The target was a Tse2 ADP-ribosyltransferase toxin domain-containing protein from the fungal group leotiomyceta. Its binding site combined one face of a helix with neighbouring strands and loops, where hydrophobic side chains lay among arginines.

Target sequence: MALTNRFLKSFIKVPDEIFRVNFGLVVRLREHLDPSRPPPGPFDLLTEAGKAKPRALDPATYLFPNGASMRPNSRTLQNLVRRVKGDVYIYSVPAGTEIPEHLILVHEFRDHFSLQARREMTVEELNTQITDFLTTKGHCFAREQWLQEYPHATYFWK

Starting minibinder, 63 residues: MSKEEMELTERVVKIVMEAAQKNGMSYEAQFFLFYRLMKENGSELNDDELEEEVEFQLALAQL

Predicted complex (target, then binder):
Amino acid sequence: MALTNRFLKSFIKVPDEIFRVNFGLVVRLREHLDPSRPPPGPFDLLTEAGKAKPRALDPATYLFPNGASMRPNSRTLQNLVRRVKGDVYIYSVPAGTEIPEHLILVHEFRDHFSLQARREMTVEELNTQITDFLTTKGHCFAREQWLQEYPHATYFWK
Amino acid sequence: MSKEEMELTERVVKIVMEAAQKNGMSYEAQFFLFYRLMKENGSELNDDELEEEVEFQLALAQL
Repeated sequence: MALTNRFLKSFIKVPDEIFRVNFGLVVRLREHLDPSRPPPGPFDLLTEAGKAKPRALDPATYLFPNGASMRPNSRTLQNLVRRVKGDVYIYSVPAGTEIPEHLILVHEFRDHFSLQARREMTVEELNTQITDFLTTKGHCFAREQWLQEYPHATYFWK
Repeated sequence: MSKEEMELTERVVKIVMEAAQKNGMSYEAQFFLFYRLMKENGSELNDDELEEEVEFQLALAQL
């Protein structure tokens, strides 16, 4: 996945109920270290000197991807939950939830959102901040439990 | 190559190239997407179903 500038809007309060499909219970973002080389595979953010960068603070130079992928209950999310293989859990966060001071939510394109650092921090610190947010302000579902609670997409975009 | 295979290949190449333009995909990612679509019953999917499969594969990479 190549870096691109994809920024529609940022939020300090969750605009719609939003979800993360997570391998295991702890968020472990995949970093790419060297912008001069193609990434060896999918990644979640480009770090600089081991740090996540608060790229949402500068929309004109924003580079995708830069955080933890989140989606509302879209058709894409339904397909992900049904089809993704492995030990996945789905975190939900209600609409209107305040986002912690050190985090920010970005709407990047279509139904894709990203929960990101709002200040410089290590990836380990970012993983902890996001995991703590999802577990304390959200609710964790097993795959089958989520599909029972959310059997159909309810979010559509233009 | 049969006419049917050529038509399928043309459909899938077009869809992958459109996705690559929209999403900034590397050449390697485009090749793997093309390969999966051709291998995973691409010939049995209509254009809407192919587009849906492309969206799923891209979303899977973005997890």

The binder initially engaged mainly through helix 3. Its Glu52, Glu53 and Glu55 formed salt bridges with target Arg75, Arg83 and Arg110, respectively, while its Phe56 and Ala59 lay against target Leu80. Nothing was measured in a lab: structures and outcomes alike were computed. Each candidate was built from, and compared with, the best design so far, called the template.

The first candidate, Glu55Lys, reversed the charge that paired with target Arg110. With this mutation, binding was predicted to be better, and the candidate became the template. Lys55 now faced a like charge, but the binder shifted, bringing its Gln21 against target Pro39 and its Tyr27 against target Phe109 and Arg110. That packing may have outweighed the lost salt bridge.

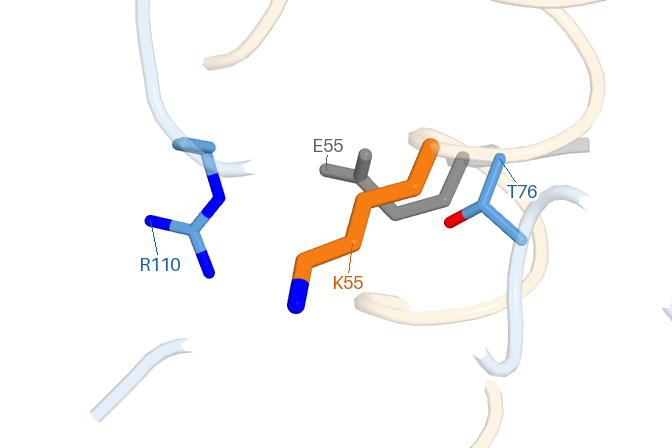
Glu55Lys, with the old side chain gray, the new one orange, and target Thr76 and Arg110 blue. The close-ups each come from a single predicted structure, whose polar contacts are dashed; only those that persist from model to model count as bonds in the text.

Lys22Arg/Ala61Ile changed a helix 1 lysine with no steady partner and a helix 3 alanine with a backbone hydrogen bond to target Arg30. Owing to the pair, the modelled complex weakened greatly. No reliable pose emerged, so neither mutation could be singled out.

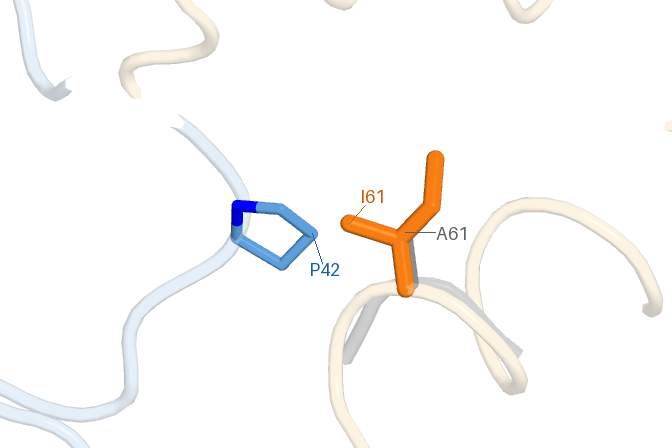
Ala61Ile, with target Pro42.

Ala59Val enlarged the helix 3 residue resting on target Leu80. Built from the template, it was predicted to be much the weaker binder. It could not be placed with confidence; perhaps branched valine needed more room than this spot offered.

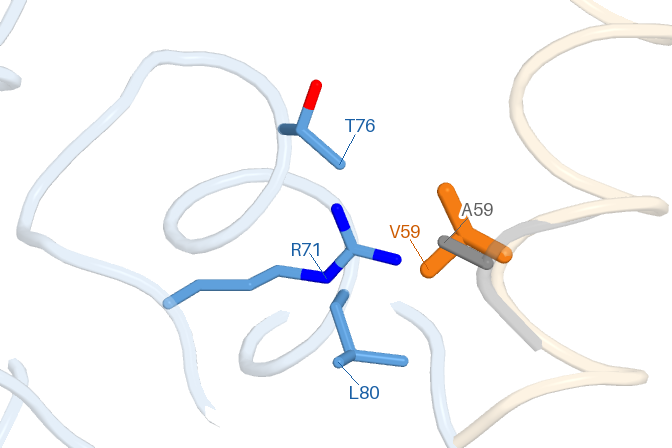
Ala59Val, with target Arg71, Thr76 and Leu80.

Lys55Asp/Gln62Met replaced the lysine near target Arg110 and a glutamine at the end of helix 3 that hydrogen-bonded to target Ser69 and Arg71 and touched His112. The pair yielded a tighter predicted binder and was carried forward. Asp55 hydrogen-bonded to target Thr76, Met62 lay against target Phe109 and His112, and binder Glu52 gained a hydrogen bond to target Asn79. Flexible, nonpolar methionine plausibly suited the two rings, although this candidate could not separate the mutations' contributions.

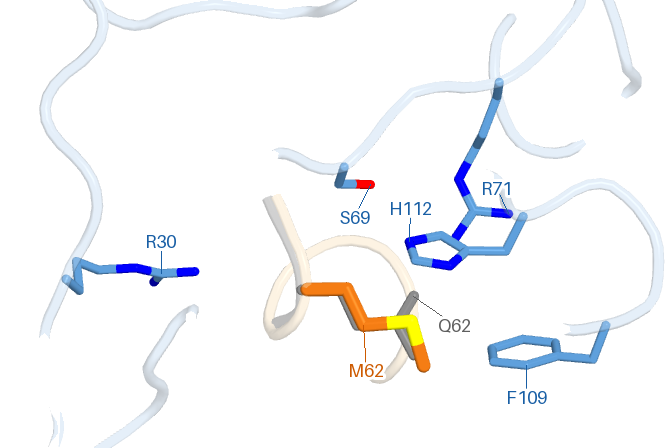
Gln62Met, with target Ser69, Arg71, Phe109 and His112.

Ala61Glu/Met62Trp altered the alanine contacting target Arg30 and Pro42 and the methionine on target Phe109 and His112. The variant showed reduced predicted binding. Glu61 only grazed Pro42, while Trp62 met target Pro42 and Phe43 instead of methionine's partners. Tryptophan may have been too bulky, though the glutamate could also have contributed.

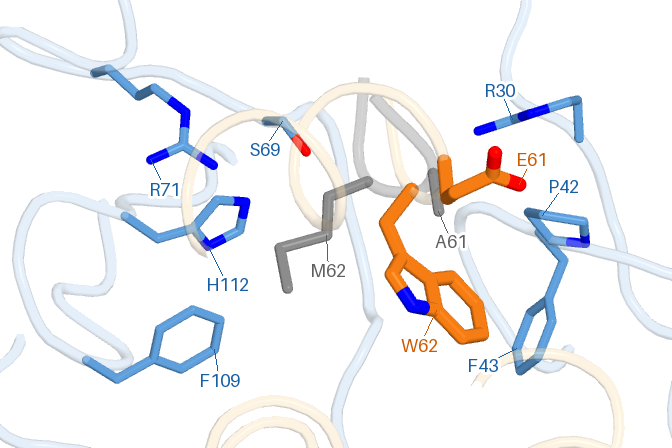
Ala61Glu/Met62Trp, with target Pro42, Phe43, Phe109 and His112.

Lys14Gln/Ala61Thr changed a helix 1 residue outside the interface and the alanine beside target Arg30 and Pro42. Predicted affinity stayed about the same, and the template was kept. Thr61 made only glancing contacts, but binder Met17 reached Pro42, possibly compensating.

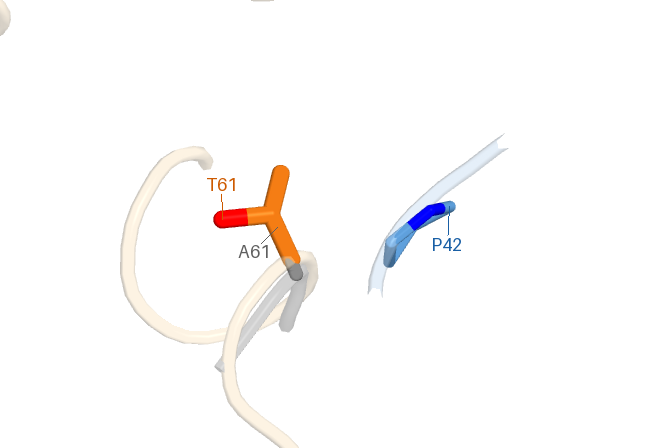
Ala61Thr, with target Pro42.

Phe56Met removed the helix 3 ring lying across target Asn79, Leu80 and Arg83. With this mutation, binding was expected to be poorer. Methionine kept those partners, but binder Ala59 lost Leu80, suggesting that a rigid ring seated the helix better.

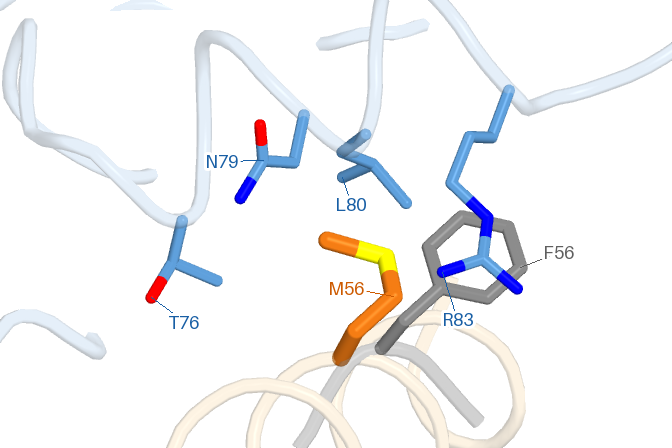
Phe56Met, with target Asn79, Leu80 and Arg83.

Asn23Tyr put a ring at a helix 1 position with no lasting target contact. The modelled complex held about as before, and the mutation was not kept. Tyrosine found no partner either, which probably explained its neutrality.

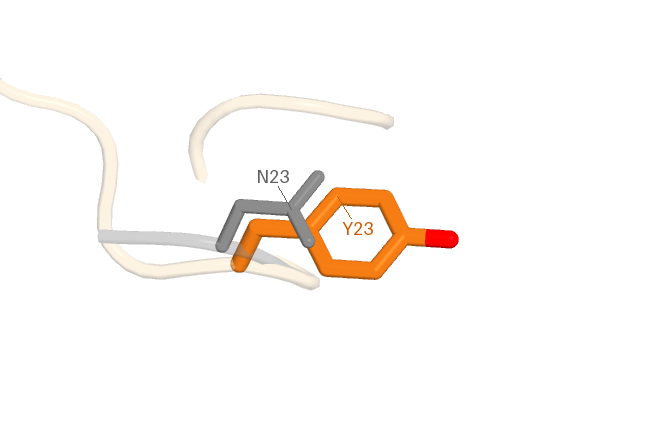
Asn23Tyr, with no target residue close enough to draw.

Ala61Gly removed the methyl group from the residue contacting target Arg30 and Pro42. This variant was predicted to be neither stronger nor weaker, so the template stood. Glycine merely brushed both partners, while binder Glu28 and Phe31 engaged target Arg110 and binder Leu63 reached target Leu80, perhaps balancing the loss.

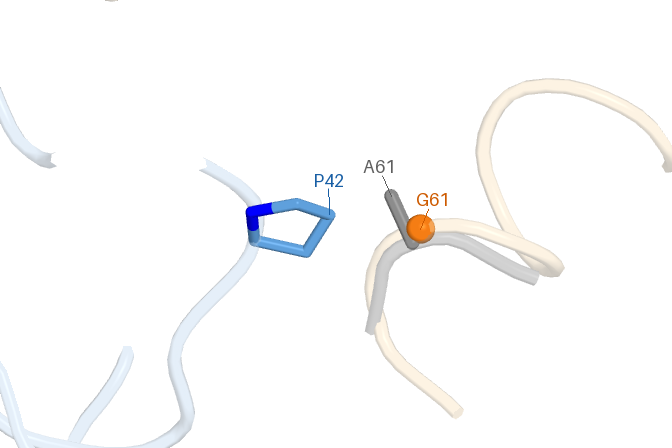
Ala61Gly, with target Pro42.

Glu28Asp shortened a helix 2 side chain that had no steady target contact in the template. It yielded a far looser predicted binder. The pose shifted: Asp28 met target Pro39, binder Gln21 lost that proline, and binder Tyr27 lost its hydrogen bond and packing with target Arg110. Even a conservative mutation could apparently unsettle useful contacts elsewhere.

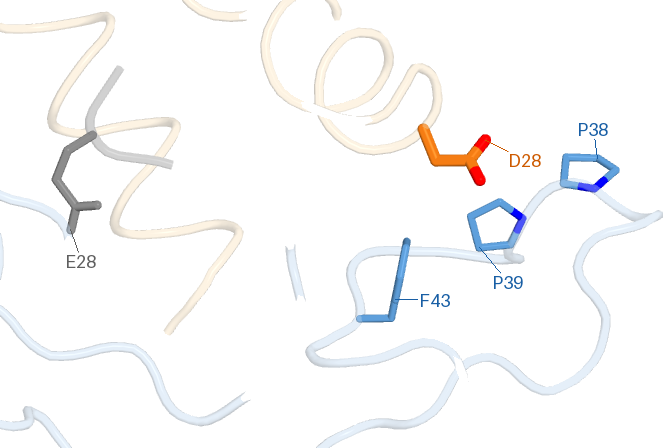
Glu28Asp, with the old binder laid onto the new pose beside target Pro38, Pro39 and Phe43.

Ala59Gly deleted the methyl group resting on target Leu80. The variant showed reduced computed binding. Glycine scarcely reached target Arg71 and Leu80, and binder Ala61 lost its contacts, although binder Met62 gained a backbone hydrogen bond to target Ser69. Lost packing and glycine's low helix propensity were both plausible causes.

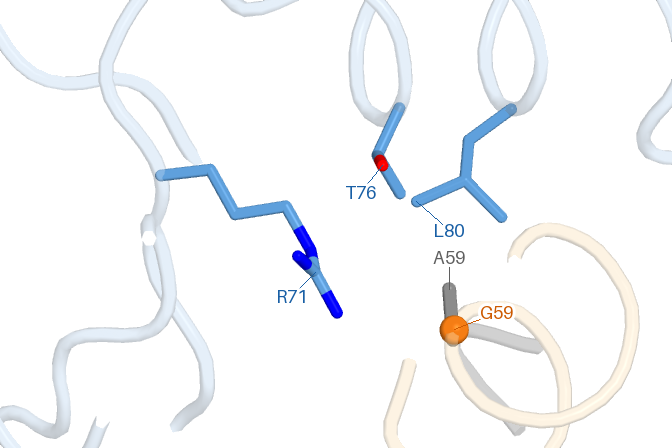
Ala59Gly, with target Arg71, Thr76 and Leu80.

Phe56Ile exchanged the ring on target Asn79, Leu80 and Arg83 for a branched side chain. Predicted affinity went down. Isoleucine missed Leu80, and binder Ala61 lost its backbone hydrogen bond to target Arg30. As with methionine, hydrophobicity alone seemed insufficient.

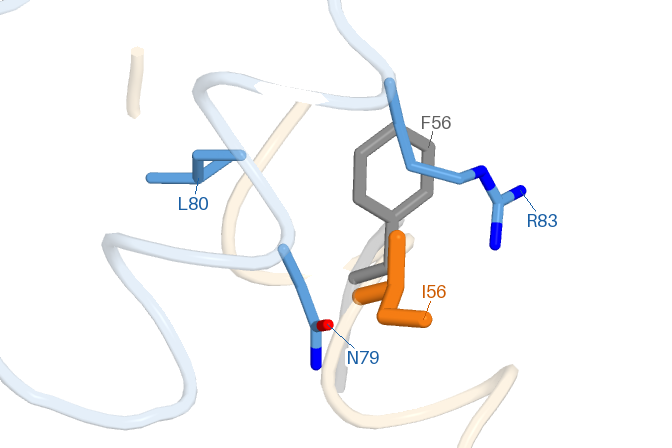
Phe56Ile, with target Asn79, Leu80 and Arg83.

Phe56Tyr added a hydroxyl to that same ring on the target helix. With this mutation, binding was predicted to be better, and the candidate became the template. Tyr56 retained target Asn79, Leu80 and Arg83, so the contacts did not explain the gain. A polar tip may have suited the neighbouring asparagine and arginine.

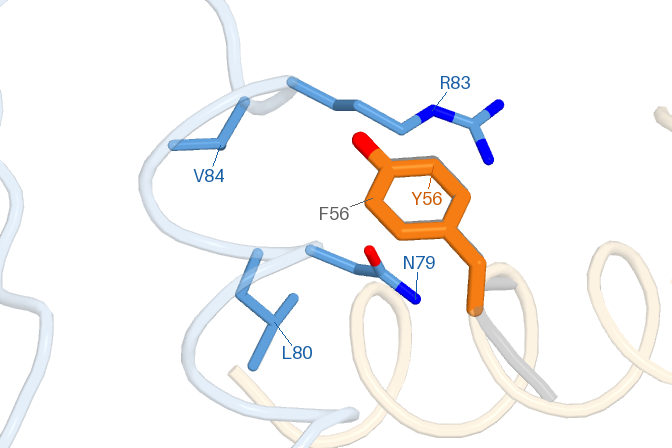
Phe56Tyr, with target Asn79, Leu80, Arg83 and Val84.

Met6Gln/Met62Gln replaced two methionines, one in helix 1 without a target partner and one on target Phe109 and His112. Owing to these mutations, the modelled complex weakened sharply. Gln6 remained unengaged, while Gln62 left both rings for target Phe64. Position 62 was the likelier cause, though it was not isolated here.

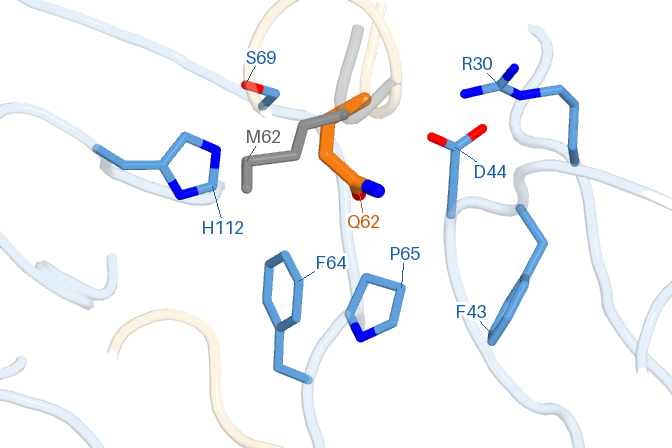
Met62Gln, with target Phe43, Phe64, Ser69 and His112.

Lys22Glu/Met62Gln combined a charge reversal at an unengaged helix 1 position with the same replacement beside target Phe109 and His112. This variant was predicted to be by far the weaker binder. Glu22 found no partner and Gln62 again moved to target Phe64, pointing toward the shared mutation.

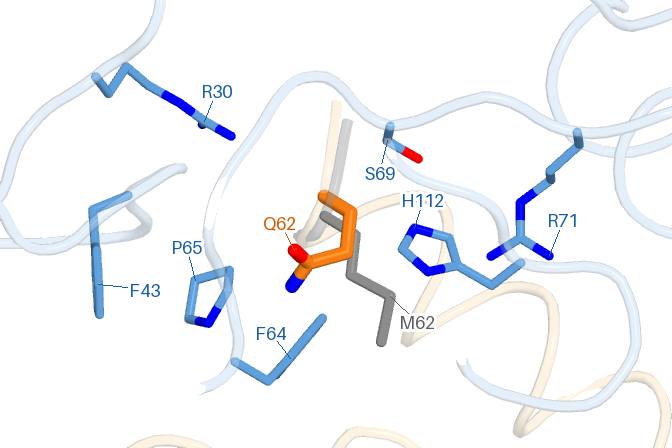
Met62Gln, with target Phe64, Ser69, Arg71 and His112.

Ala59Gly again removed the methyl group on target Leu80, now with Tyr56 in the binder. Applied to this template, it yielded a much looser predicted binder. Glycine once more only skimmed target Arg71 and Leu80, and a backbone hydrogen bond between binder Met62 and target Ser69 apparently could not compensate.

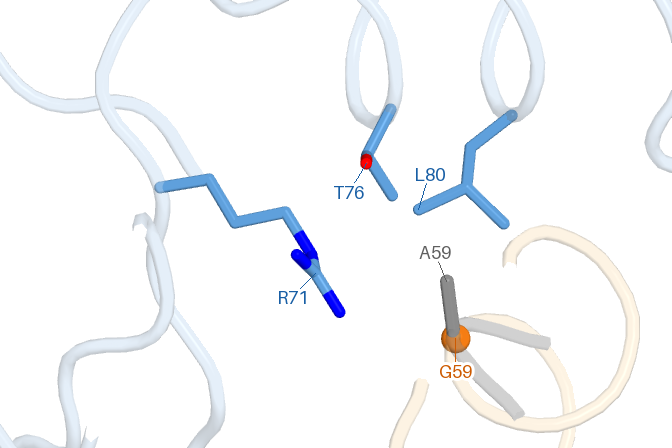
Ala59Gly, with target Arg71, Thr76 and Leu80.

Ala59Gln/Ala61Ile enlarged two alanines, the first on target Leu80 and the second at target Arg30 and Pro42. The variant showed greatly reduced predicted binding, and its placement was uncertain. Crowding at position 59 would fit the valine result, but Ile61 had also appeared in an earlier unplaceable candidate, so either could have been responsible.

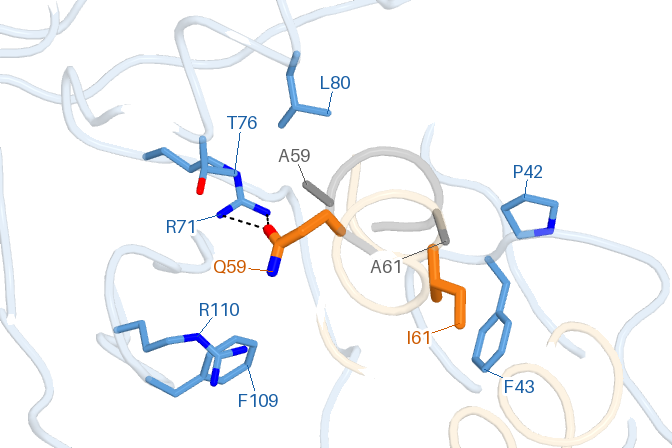
Ala59Gln/Ala61Ile, with target Pro42, Phe43, Arg71 and Leu80.

Met62Gln, on its own, replaced the methionine against target Phe109 and His112 with the starting residue. Predicted affinity went down steeply. Glutamine recovered its hydrogen bonds to target Ser69 and Arg71, but the pose shifted, separating binder Gln21 from target Pro39 and Phe43, and binder Tyr27 from target Phe109. This isolated methionine's value and suggested that its packing mattered more than those hydrogen bonds.

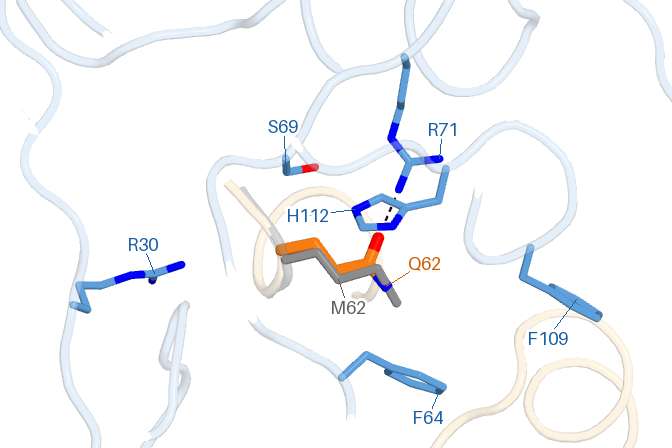
Met62Gln, with target Ser69, Arg71, Phe109 and His112.

Met62Arg put a long, charged side chain in place of the methionine on those same target rings. With this mutation, binding was expected to be far poorer. Arg62 touched target Phe64 and His112 and made a backbone hydrogen bond to Ser69, but missed Phe109. Binder Gln21 and Tyr27 again lost packing. A positive charge probably suited this arginine-flanked patch poorly.

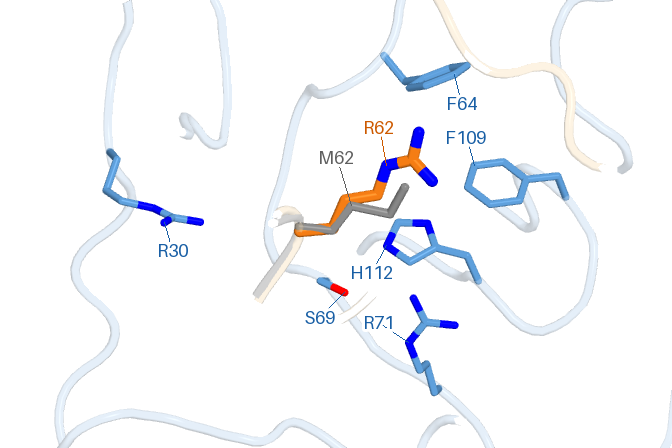
Met62Arg, with target Arg30, Phe64, Arg71, Phe109 and His112.

The best design overall was Glu55Asp/Phe56Tyr/Gln62Met, predicted to bind far better than the starting minibinder.

Its sequence: MSKEEMELTERVVKIVMEAAQKNGMSYEAQFFLFYRLMKENGSELNDDELEEEVDYQLALAML

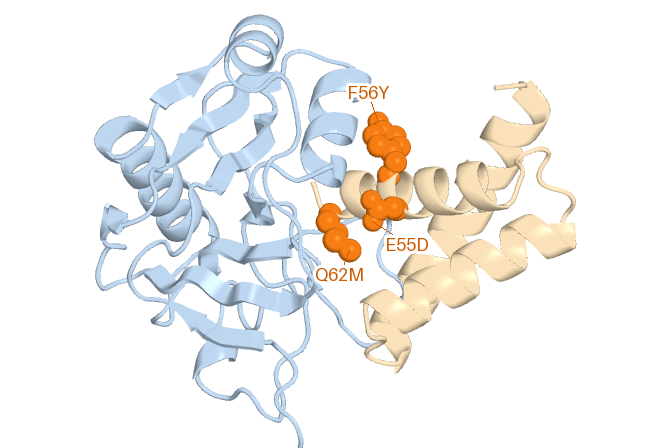
The whole final complex, with the target pale blue, the binder pale orange and side chains that differ from the start as orange spheres.

The predictions favored an interface carried by binder helix 3. Position 56 did best with an aromatic ring, especially tyrosine, across target Asn79, Leu80 and Arg83; position 59 with alanine against Leu80; and position 62 with methionine against target Phe109 and His112. Binder Glu52 and Glu53 paired with target arginines, Asp55 hydrogen-bonded to target Thr76, and Leu63 covered target Val21, Phe23 and Val84, although their individual contributions were not tested. Binder Gln21 and Tyr27 appeared to add support on the target's loops, and position 61 tolerated glycine or, alongside Lys14Gln, threonine.

The predictions disfavored enlarging or shrinking binder Ala59, removing the ring at 56, placing glutamine or arginine at 62, and shortening Glu28. Isoleucine or glutamate at 61 and tryptophan at 62 remained suspect, having appeared only in pairs that fared worse.